Q: How can a small helical protein grip a surface that mixes greasy side chains, charged groups and exposed backbone? That is the problem at this site on dihydroneopterin aldolase from Lautropia.

The target sequence is: MHVHRAGGVIISSMPETSPHIFLQGLLVESLIGVYPQERHAPQPLSIDVAVGLPSTAAFLSDNFQDTVDYAAVADLIRQEAAAQRFQLLERMAHHLCQAIVTRFQAPWVRISIVKPGIVPGAQAVGVSYLFRAPAG

The starting minibinder, of 73 residues, is: MPDLTPEQRAFLERLAFNYAQAKRDLAEARRTGNRYQEELSQLVIRYVRRQYAGFFGWTEEEAKAFLDALEAQ

In silico complex, binder last:
């Protein structure tokens, strides 16, 4: 008997492997940067986000009300990026996670925000952040 | 380009680097039919042109001409 393995799979070190929805490569524009000259025009960003679901209910019920609408998540991210002026990607990451947790009552959010191609020799630079909703 | 501070020069040089890379990425994306990368590359190109236009008081067309000429060197 031969056992198939998923070679090359990166296993997350996250404390939980709970159910979630996700977006990968969401293109967003934001006025961001420490210096005023960096903010003459909105900068393109690529965002990956995973939004925890409070239970497995959606996987069993096939009911839209038991999940989180990924289109609504994308809309919120774009709205907040346009409404706020952050200097640091780290601050933006925290703010977006808080907004998502609050709006969708998610138990956790994982986000990556990437500035494509801004460092010579690197394809991208960015931040990664895991935010867990407060217990109560 | 007279009287640039070191910080302004570094910022503009990073933008020019991004512009050149995005132009190459756009060409590759079109050759391979990668529509996501095509869109991303176009956003970067437009961003750099607009930054140069805003920084120097140029039109976007003037910024494009300058950046294209700089890349060709």
């Amino acid at each position: 008997m031969h056992v198939h393995r998923a070679g090359g799979v990166i296993i997350s070190s996250m404390p939980e492997t709970s159910p979630h929805i996700f977006l990968q490569g969401l293109l967003v524009e934001s006025l961001i940067g420490v210096y005023p000259q960096e903010r003459h025009a909105p900068q393109p960003l690529s965002i990956d986000v995973a939004v925890g679901l409070p239970s497995t209910a959606a996987f069993l019920s096939d009911n839209f009300q038991d999940t989180v609408d990924y289109a609504a998540v994308a809309d919120l991210i774009r709205q907040e990026a346009a409404a706020q002026r952050f200097q640091l990607l780290e601050r933006m990451a925290h703010h977006l996670c808080q907004a998502i947790v609050t709006r969708f009552q998610a138990p956790w959010v994982r986000i990556s925000i990437v500035k494509p191609g801004i460092v010579p020799g690197a394809q991208a630079v960015g931040v990664s952040y895991l935010f867990r909703a407060p217990a109560g | 380009m007279p009287d640039l501070t070191p910080e302004q020069r570094a910022f503009l040089e990073r933008l020019a680097f991004n512009y050149a890379q995005a132009k190459r990425d756009l060409a590759e994306a079109r050759r391979t039919g990668n529509r996501y990368q095509e869109e991303l590359s176009q956003l970067v190109i437009r961003y750099v042109r607009r930054q140069y236009a805003g920084f120097f008081g140029w039109t976007e067309e003037e910024a494009k001409a300058f950046l294209d000429a700089l890349e060709a060197q």

A: It has to bury nonpolar surface without leaving polar groups stranded. Every structure and binding outcome here is computed rather than measured. Each trial makes replacements in the baseline, the best binder so far, and is compared with it.

Q: Take phenylalanine 11 to methionine with tyrosine 47 to phenylalanine. Phe11 touches target Gln37 and Glu38, and Tyr47 lies along target Ala41 through Pro44. Does the variant retain, exceed or fall short of baseline binding?

A: It retains it in the prediction, so the baseline stays. Met11 keeps only Gln37, while Phe47 covers the same stretch as tyrosine, suggesting that the hydroxyl is dispensable.

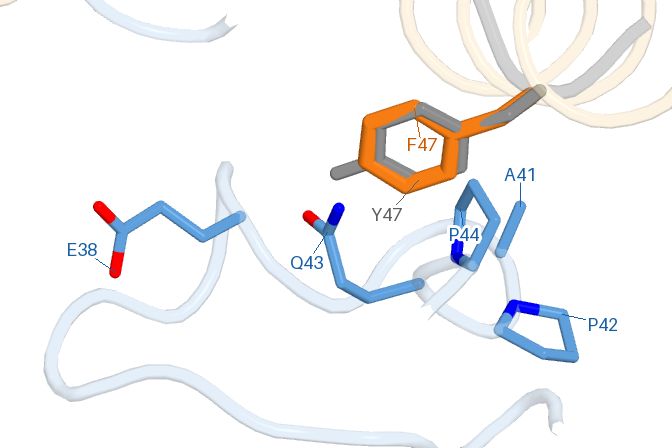
Tyrosine 47 (gray) to phenylalanine (orange), with target Glu38 and Ala41 through Pro44 in blue. Only one of the repeated predictions is pictured each time, with dashes for its possible hydrogen bonds; the text goes by what most predictions agree on, which may be fewer bonds.

Q: Should I prioritize phenylalanine 17 to proline with glutamate 39 to isoleucine? Phe17 has no steady target contact, and Glu39 rests against target Leu27.

A: There is no particular reason to; predicted binding is unchanged. Pro17 makes no lasting contact, and Ile39 still meets Leu27, which probably needs no charged partner.

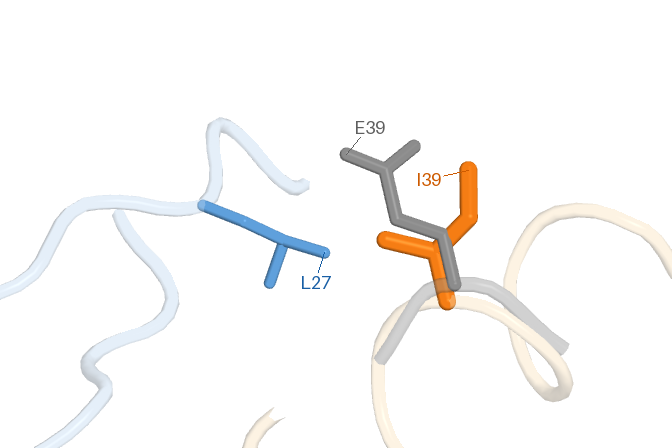
Glutamate 39 to isoleucine, beside target Leu27.

Q: What affinity change is expected for phenylalanine 11 to leucine, in the first helix against target Gln37 and Glu38?

A: None to speak of is predicted. Leu11 touches both, and binder Tyr47 gains a hydrogen bond to the Glu38 backbone. An aliphatic side chain apparently serves as well as a ring.

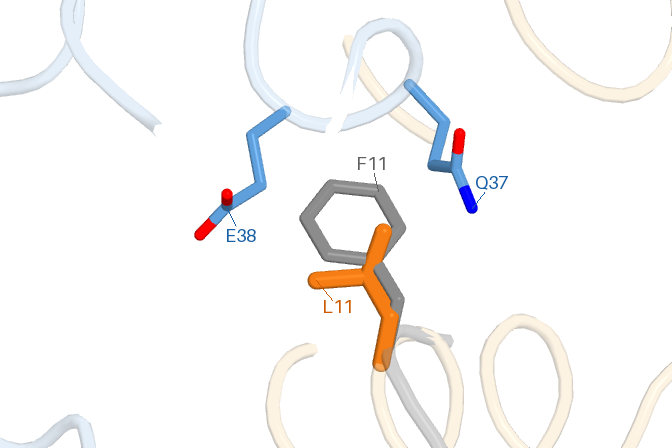
Phenylalanine 11 to leucine, with target Gln37 and Glu38.

Q: Binder Asn18 touches target Gly117 and hydrogen-bonds to the backbone there and at Ile118. What would you expect from asparagine 18 to threonine?

A: Expect roughly unchanged binding. Thr18 keeps the contact and bond with Gly117, so the bond to Ile118 seems to add little.

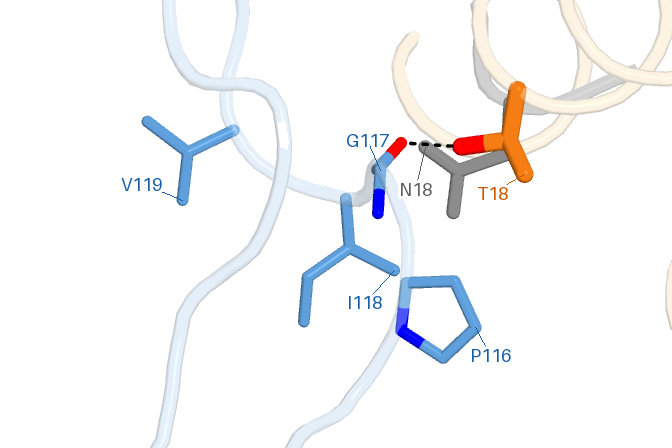
Asparagine 18 to threonine, by target Pro116 through Val119.

Q: Facing that same target loop and Leu27, respectively, how do asparagine 18 to phenylalanine and glutamate 39 to arginine together compare with the baseline?

A: They retain its predicted binding. Phe18 leans on Gly117 without hydrogen bonds, and Arg39 still reaches Leu27. Nonpolar contact may offset the lost bonds.

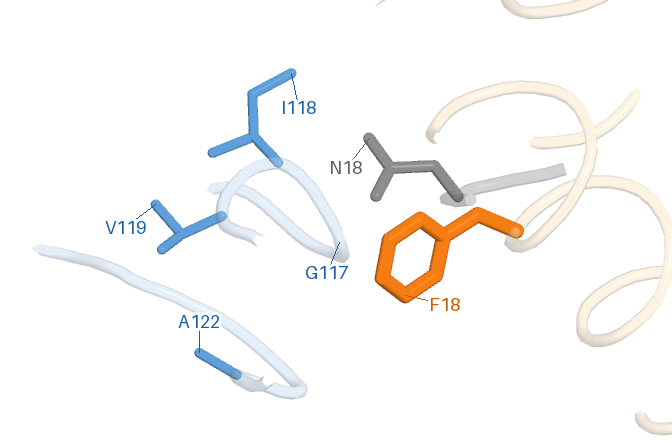
Asparagine 18 to phenylalanine, near target Gly117, Ile118, Val119 and Ala122.

Q: Is phenylalanine 55 to histidine worth prioritizing? That ring, in the second helix, touches target Gln37.

A: Not particularly; modelled binding holds level. His55 only grazes target His40, which suggests that the original contact contributes little in this baseline.

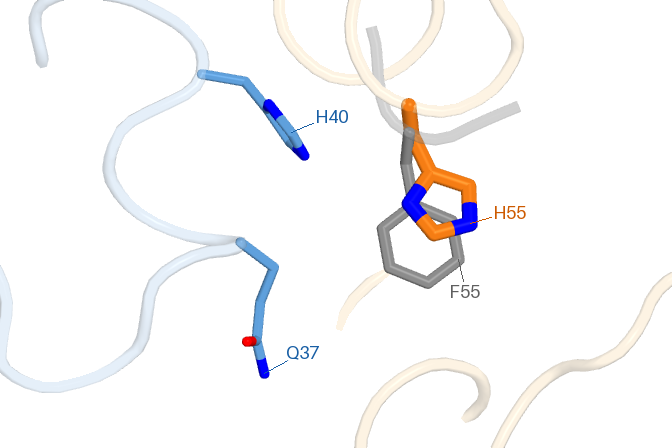
Phenylalanine 55 to histidine, with target Gln37 and His40.

Q: What is the expected affinity change for glutamate 39 to aspartate, shortening the side chain against target Leu27?

A: Essentially none is predicted. Asp39 hardly reaches Leu27, so this position probably carries little of the interface.

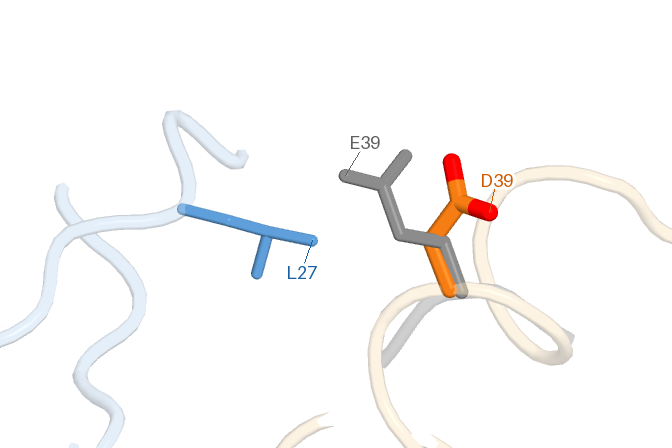
Glutamate 39 to aspartate, beside target Leu27.

Q: What would you expect from phenylalanine 17 to leucine, where the ring has no steady partner on the target?

A: Expect about the same binding. Leu17 finds no partner either, which likely explains the tie.

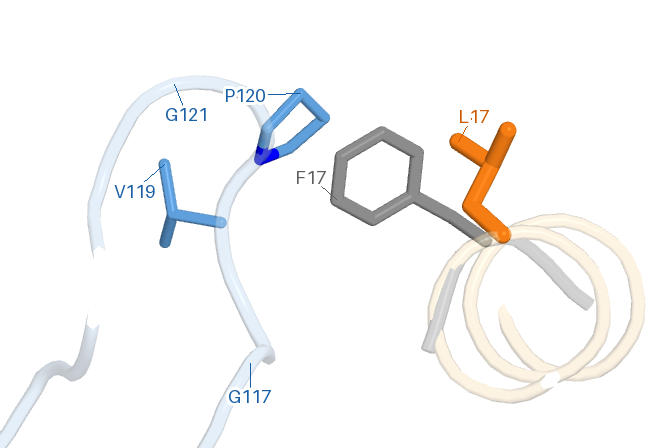
Phenylalanine 17 to leucine, with target Gly117, Val119, Pro120 and Gly121.

Q: Binder Arg14 just brushes target Ile118. Does arginine 14 to isoleucine retain, exceed or fall short of baseline binding?

A: It is predicted to retain it. Ile14 settles against target Ile118 and Pro120, a reasonable nonpolar match, and the contacts don't explain why no gain follows.

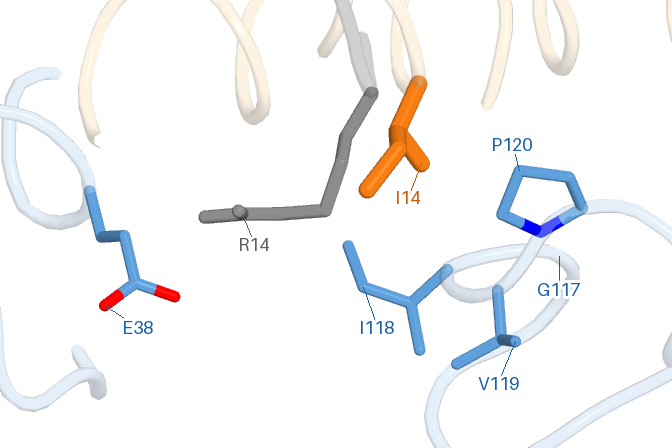
Arginine 14 to isoleucine, with target Glu38 and Gly117 through Pro120.

Q: Should I prioritize glutamine 51 to arginine? Gln51 hydrogen-bonds to the backbone of target Glu38 and touches target His40.

A: No, deprioritize it; predicted binding falls. The variant cannot be placed reliably on the target, so its contacts are unknown. Perhaps the long, charged side chain lacks room.

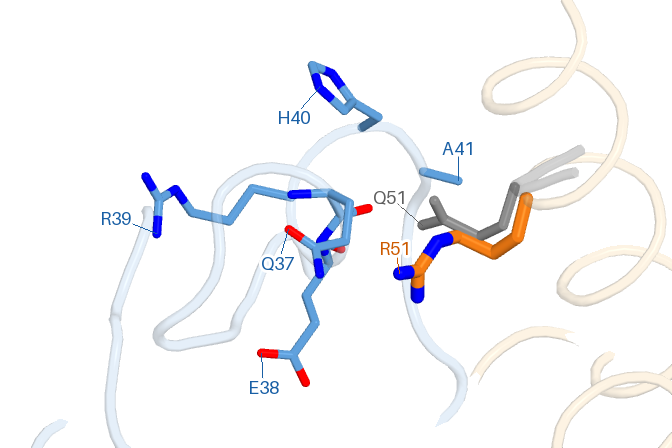
Glutamine 51 to arginine, with target Gln37 through Ala41.

Q: What affinity change is expected for leucine 12 to phenylalanine? Leu12, in the first helix, makes no consistent target contact.

A: An increase is predicted, and this becomes the baseline. Phe12 reaches target Gln37, probably because the larger ring spans a gap and offers a flat face to the glutamine.

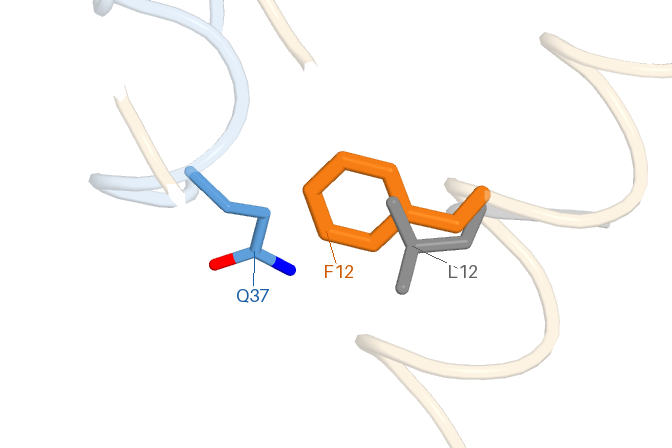
Leucine 12 to phenylalanine, beside target Gln37.

Q: In this baseline, binder Gln51 touches target Glu38, His40 and Ala41 and hydrogen-bonds to their backbone. What would you expect from glutamine 51 to serine?

A: Expect stronger binding, probably; Ser51 joins Phe12 in the baseline. Serine only skims His40 and Ala41, and binder Leu40 loses target Pro116, so the contacts don't explain the gain. Given the arginine result, a small residue may let the helix sit more comfortably.

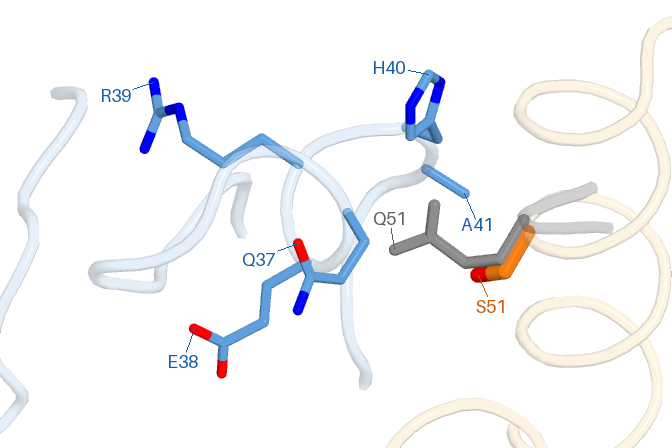
Glutamine 51 to serine, with target Gln37 through Ala41.

Q: How does valine 44 to methionine with aspartate 68 to alanine compare with that baseline? Val44 scarcely reaches target Pro44, and Asp68, in the third helix, has no steady target contact.

A: The pair exceeds its predicted binding, and both replacements carry forward. Met44 lies against target Pro44 and Pro116, while Ala68 stays off the interface. Binder Leu40 regains Pro116, and binder Arg14 loses a hydrogen bond to the backbone of target Ile118. Methionine plausibly fills space between the nonpolar proline rings, but neither replacement is tested alone.

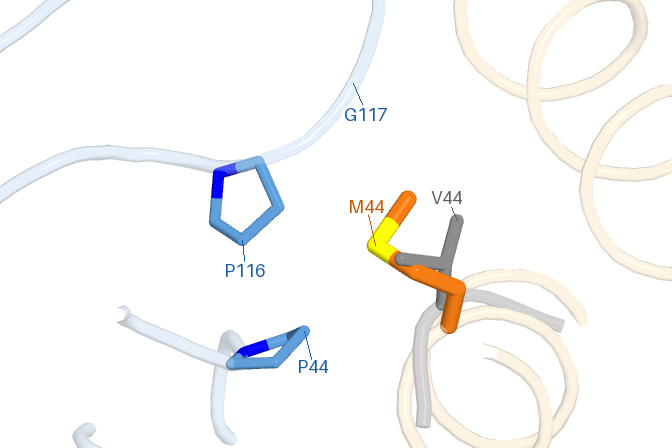
Valine 44 to methionine, with target Pro44, Pro116 and Gly117.

Q: Should I prioritize asparagine 18 to serine with glutamate 39 to asparagine? Asn18 now touches target Gly117 and bonds to the neighboring Ile118 backbone, while Glu39 meets target Leu27.

A: There is no particular reason to; computed binding is unchanged. Ser18 bonds to the Gly117 backbone, and Asn39 only grazes Leu27. Binder Arg14 and Phe17 pick up target Pro120 as Met44 loses target Pro116, so the shifts may cancel.

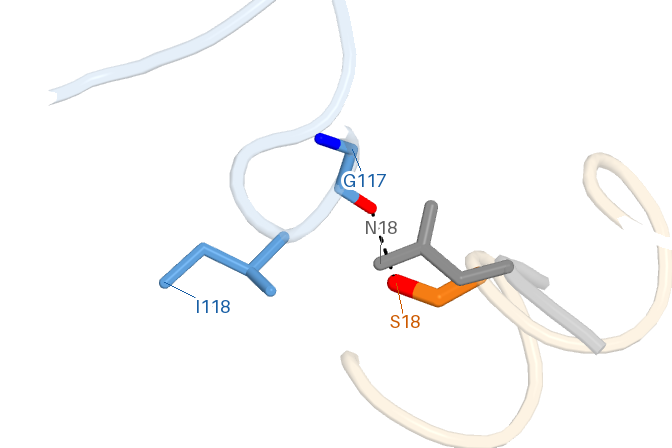
Asparagine 18 to serine, with target Gly117 and Ile118.

Q: Binder Arg46 forms a salt bridge with target Glu29. What is the expected affinity change for arginine 46 to tyrosine?

A: A decrease is predicted, so arginine stays. Tyr46 has no stable target contact, though binder Arg14 gains target Pro120. The likely cost is the charge pairing, which a neutral ring cannot supply.

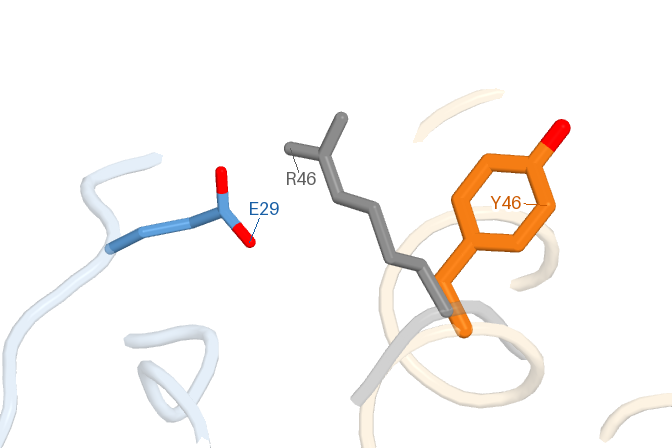
Arginine 46 to tyrosine, with target Glu29.

Q: What would you expect from methionine 44 to phenylalanine, where the methionine touches target Pro44 and Pro116?

A: Expect weaker binding, likely, so methionine stays. Phe44 keeps Pro44 but loses Pro116. A flexible chain seems to reach both prolines where a short valine or rigid ring cannot.

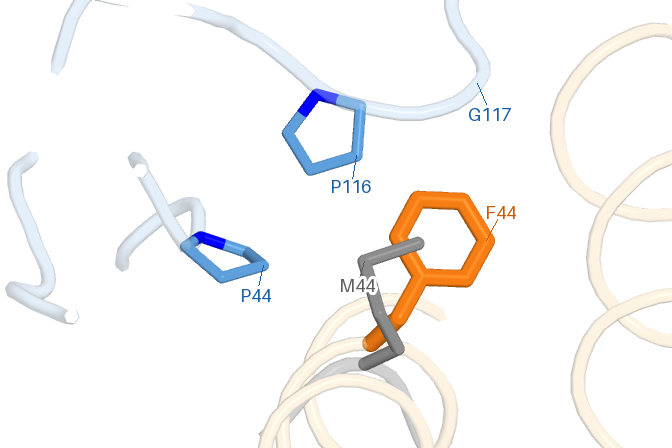
Methionine 44 to phenylalanine, with target Pro44, Pro116 and Gly117.

Q: Does arginine 14 to glutamine with glutamate 39 to arginine retain, exceed or fall short of baseline binding? Arg14 now lies on target Ile118 and Val119, and Glu39 on target Leu27.

A: It falls short in the prediction. Gln14 touches Ile118 and bonds to the backbone of target Gly117, but loses Val119. Arg39 keeps Leu27, and binder Leu40 loses target Pro116. Since Arg39 and Ile14 are each tolerated in earlier variants, reduced nonpolar contact at position 14 is a plausible cause, though it is not isolated.

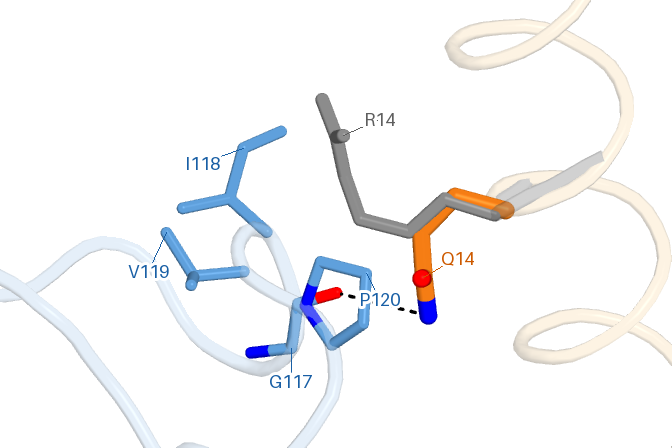
Arginine 14 to glutamine, with target Gly117 through Pro120.

Q: Is leucine 40 to alanine a priority? Leu40 touches target Leu27 and Pro116.

A: Not especially; predicted binding is about the same, and the baseline stands. Ala40 keeps only Leu27. Binder Asn18 and Leu43 stop pressing on target Gly117 and Pro44, respectively, and binder Tyr36 loses its hydrogen bond to target Ser46. Binder Phe11 gains target Ile118, but the contacts don't fully explain the tie.

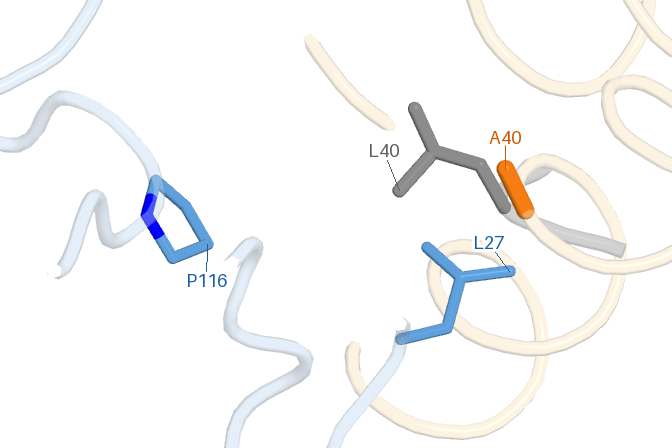
Leucine 40 to alanine, with target Leu27 and Pro116.

Q: Which design comes out best overall?

A: It combines leucine 12 to phenylalanine, valine 44 to methionine, glutamine 51 to serine and aspartate 68 to alanine. Its predicted binding is far better than the starting design's, and its interface is modelled with confidence.

Its sequence is: MPDLTPEQRAFFERLAFNYAQAKRDLAEARRTGNRYQEELSQLMIRYVRRSYAGFFGWTEEEAKAFLAALEAQ

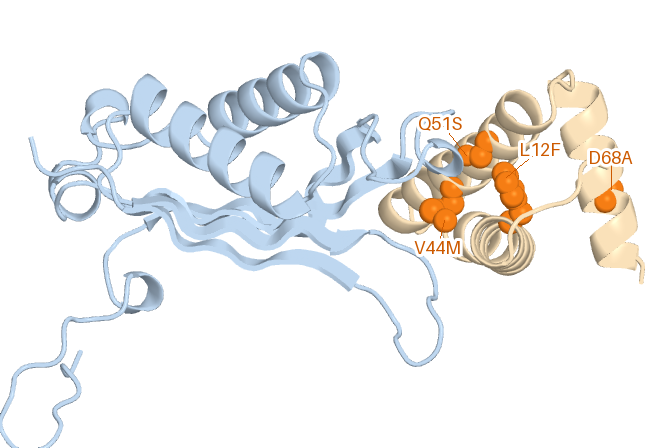
The final complex, with the target pale blue, the binder pale orange and side chains that differ from the start as orange spheres.

Q: What does this target want from a binder?

A: The predictions favor broad nonpolar contact with selected polar partners. On the binder's second helix, that means flexible Met44 against target Pro44 and Pro116, positive Arg46 opposite target Glu29, an aromatic ring at 47 along target Ala41 through Pro44, and a small serine at 51. Binder Tyr36 and Leu43 help cover target Leu27, with Tyr36 also hydrogen-bonding to target Gly25 and Ser46, though neither is varied.

On the first helix, the predictions favor phenylalanine at 12 against target Gln37, accept several nonpolar side chains at 11, and perhaps prefer enough hydrocarbon at 14 to cover the target loop around Ile118. Binder positions 17, 18 and 39 are tolerant. The choices to avoid are arginine at 51, phenylalanine at 44, loss of the salt bridge at 46, and glutamine at 14 combined with arginine at 39.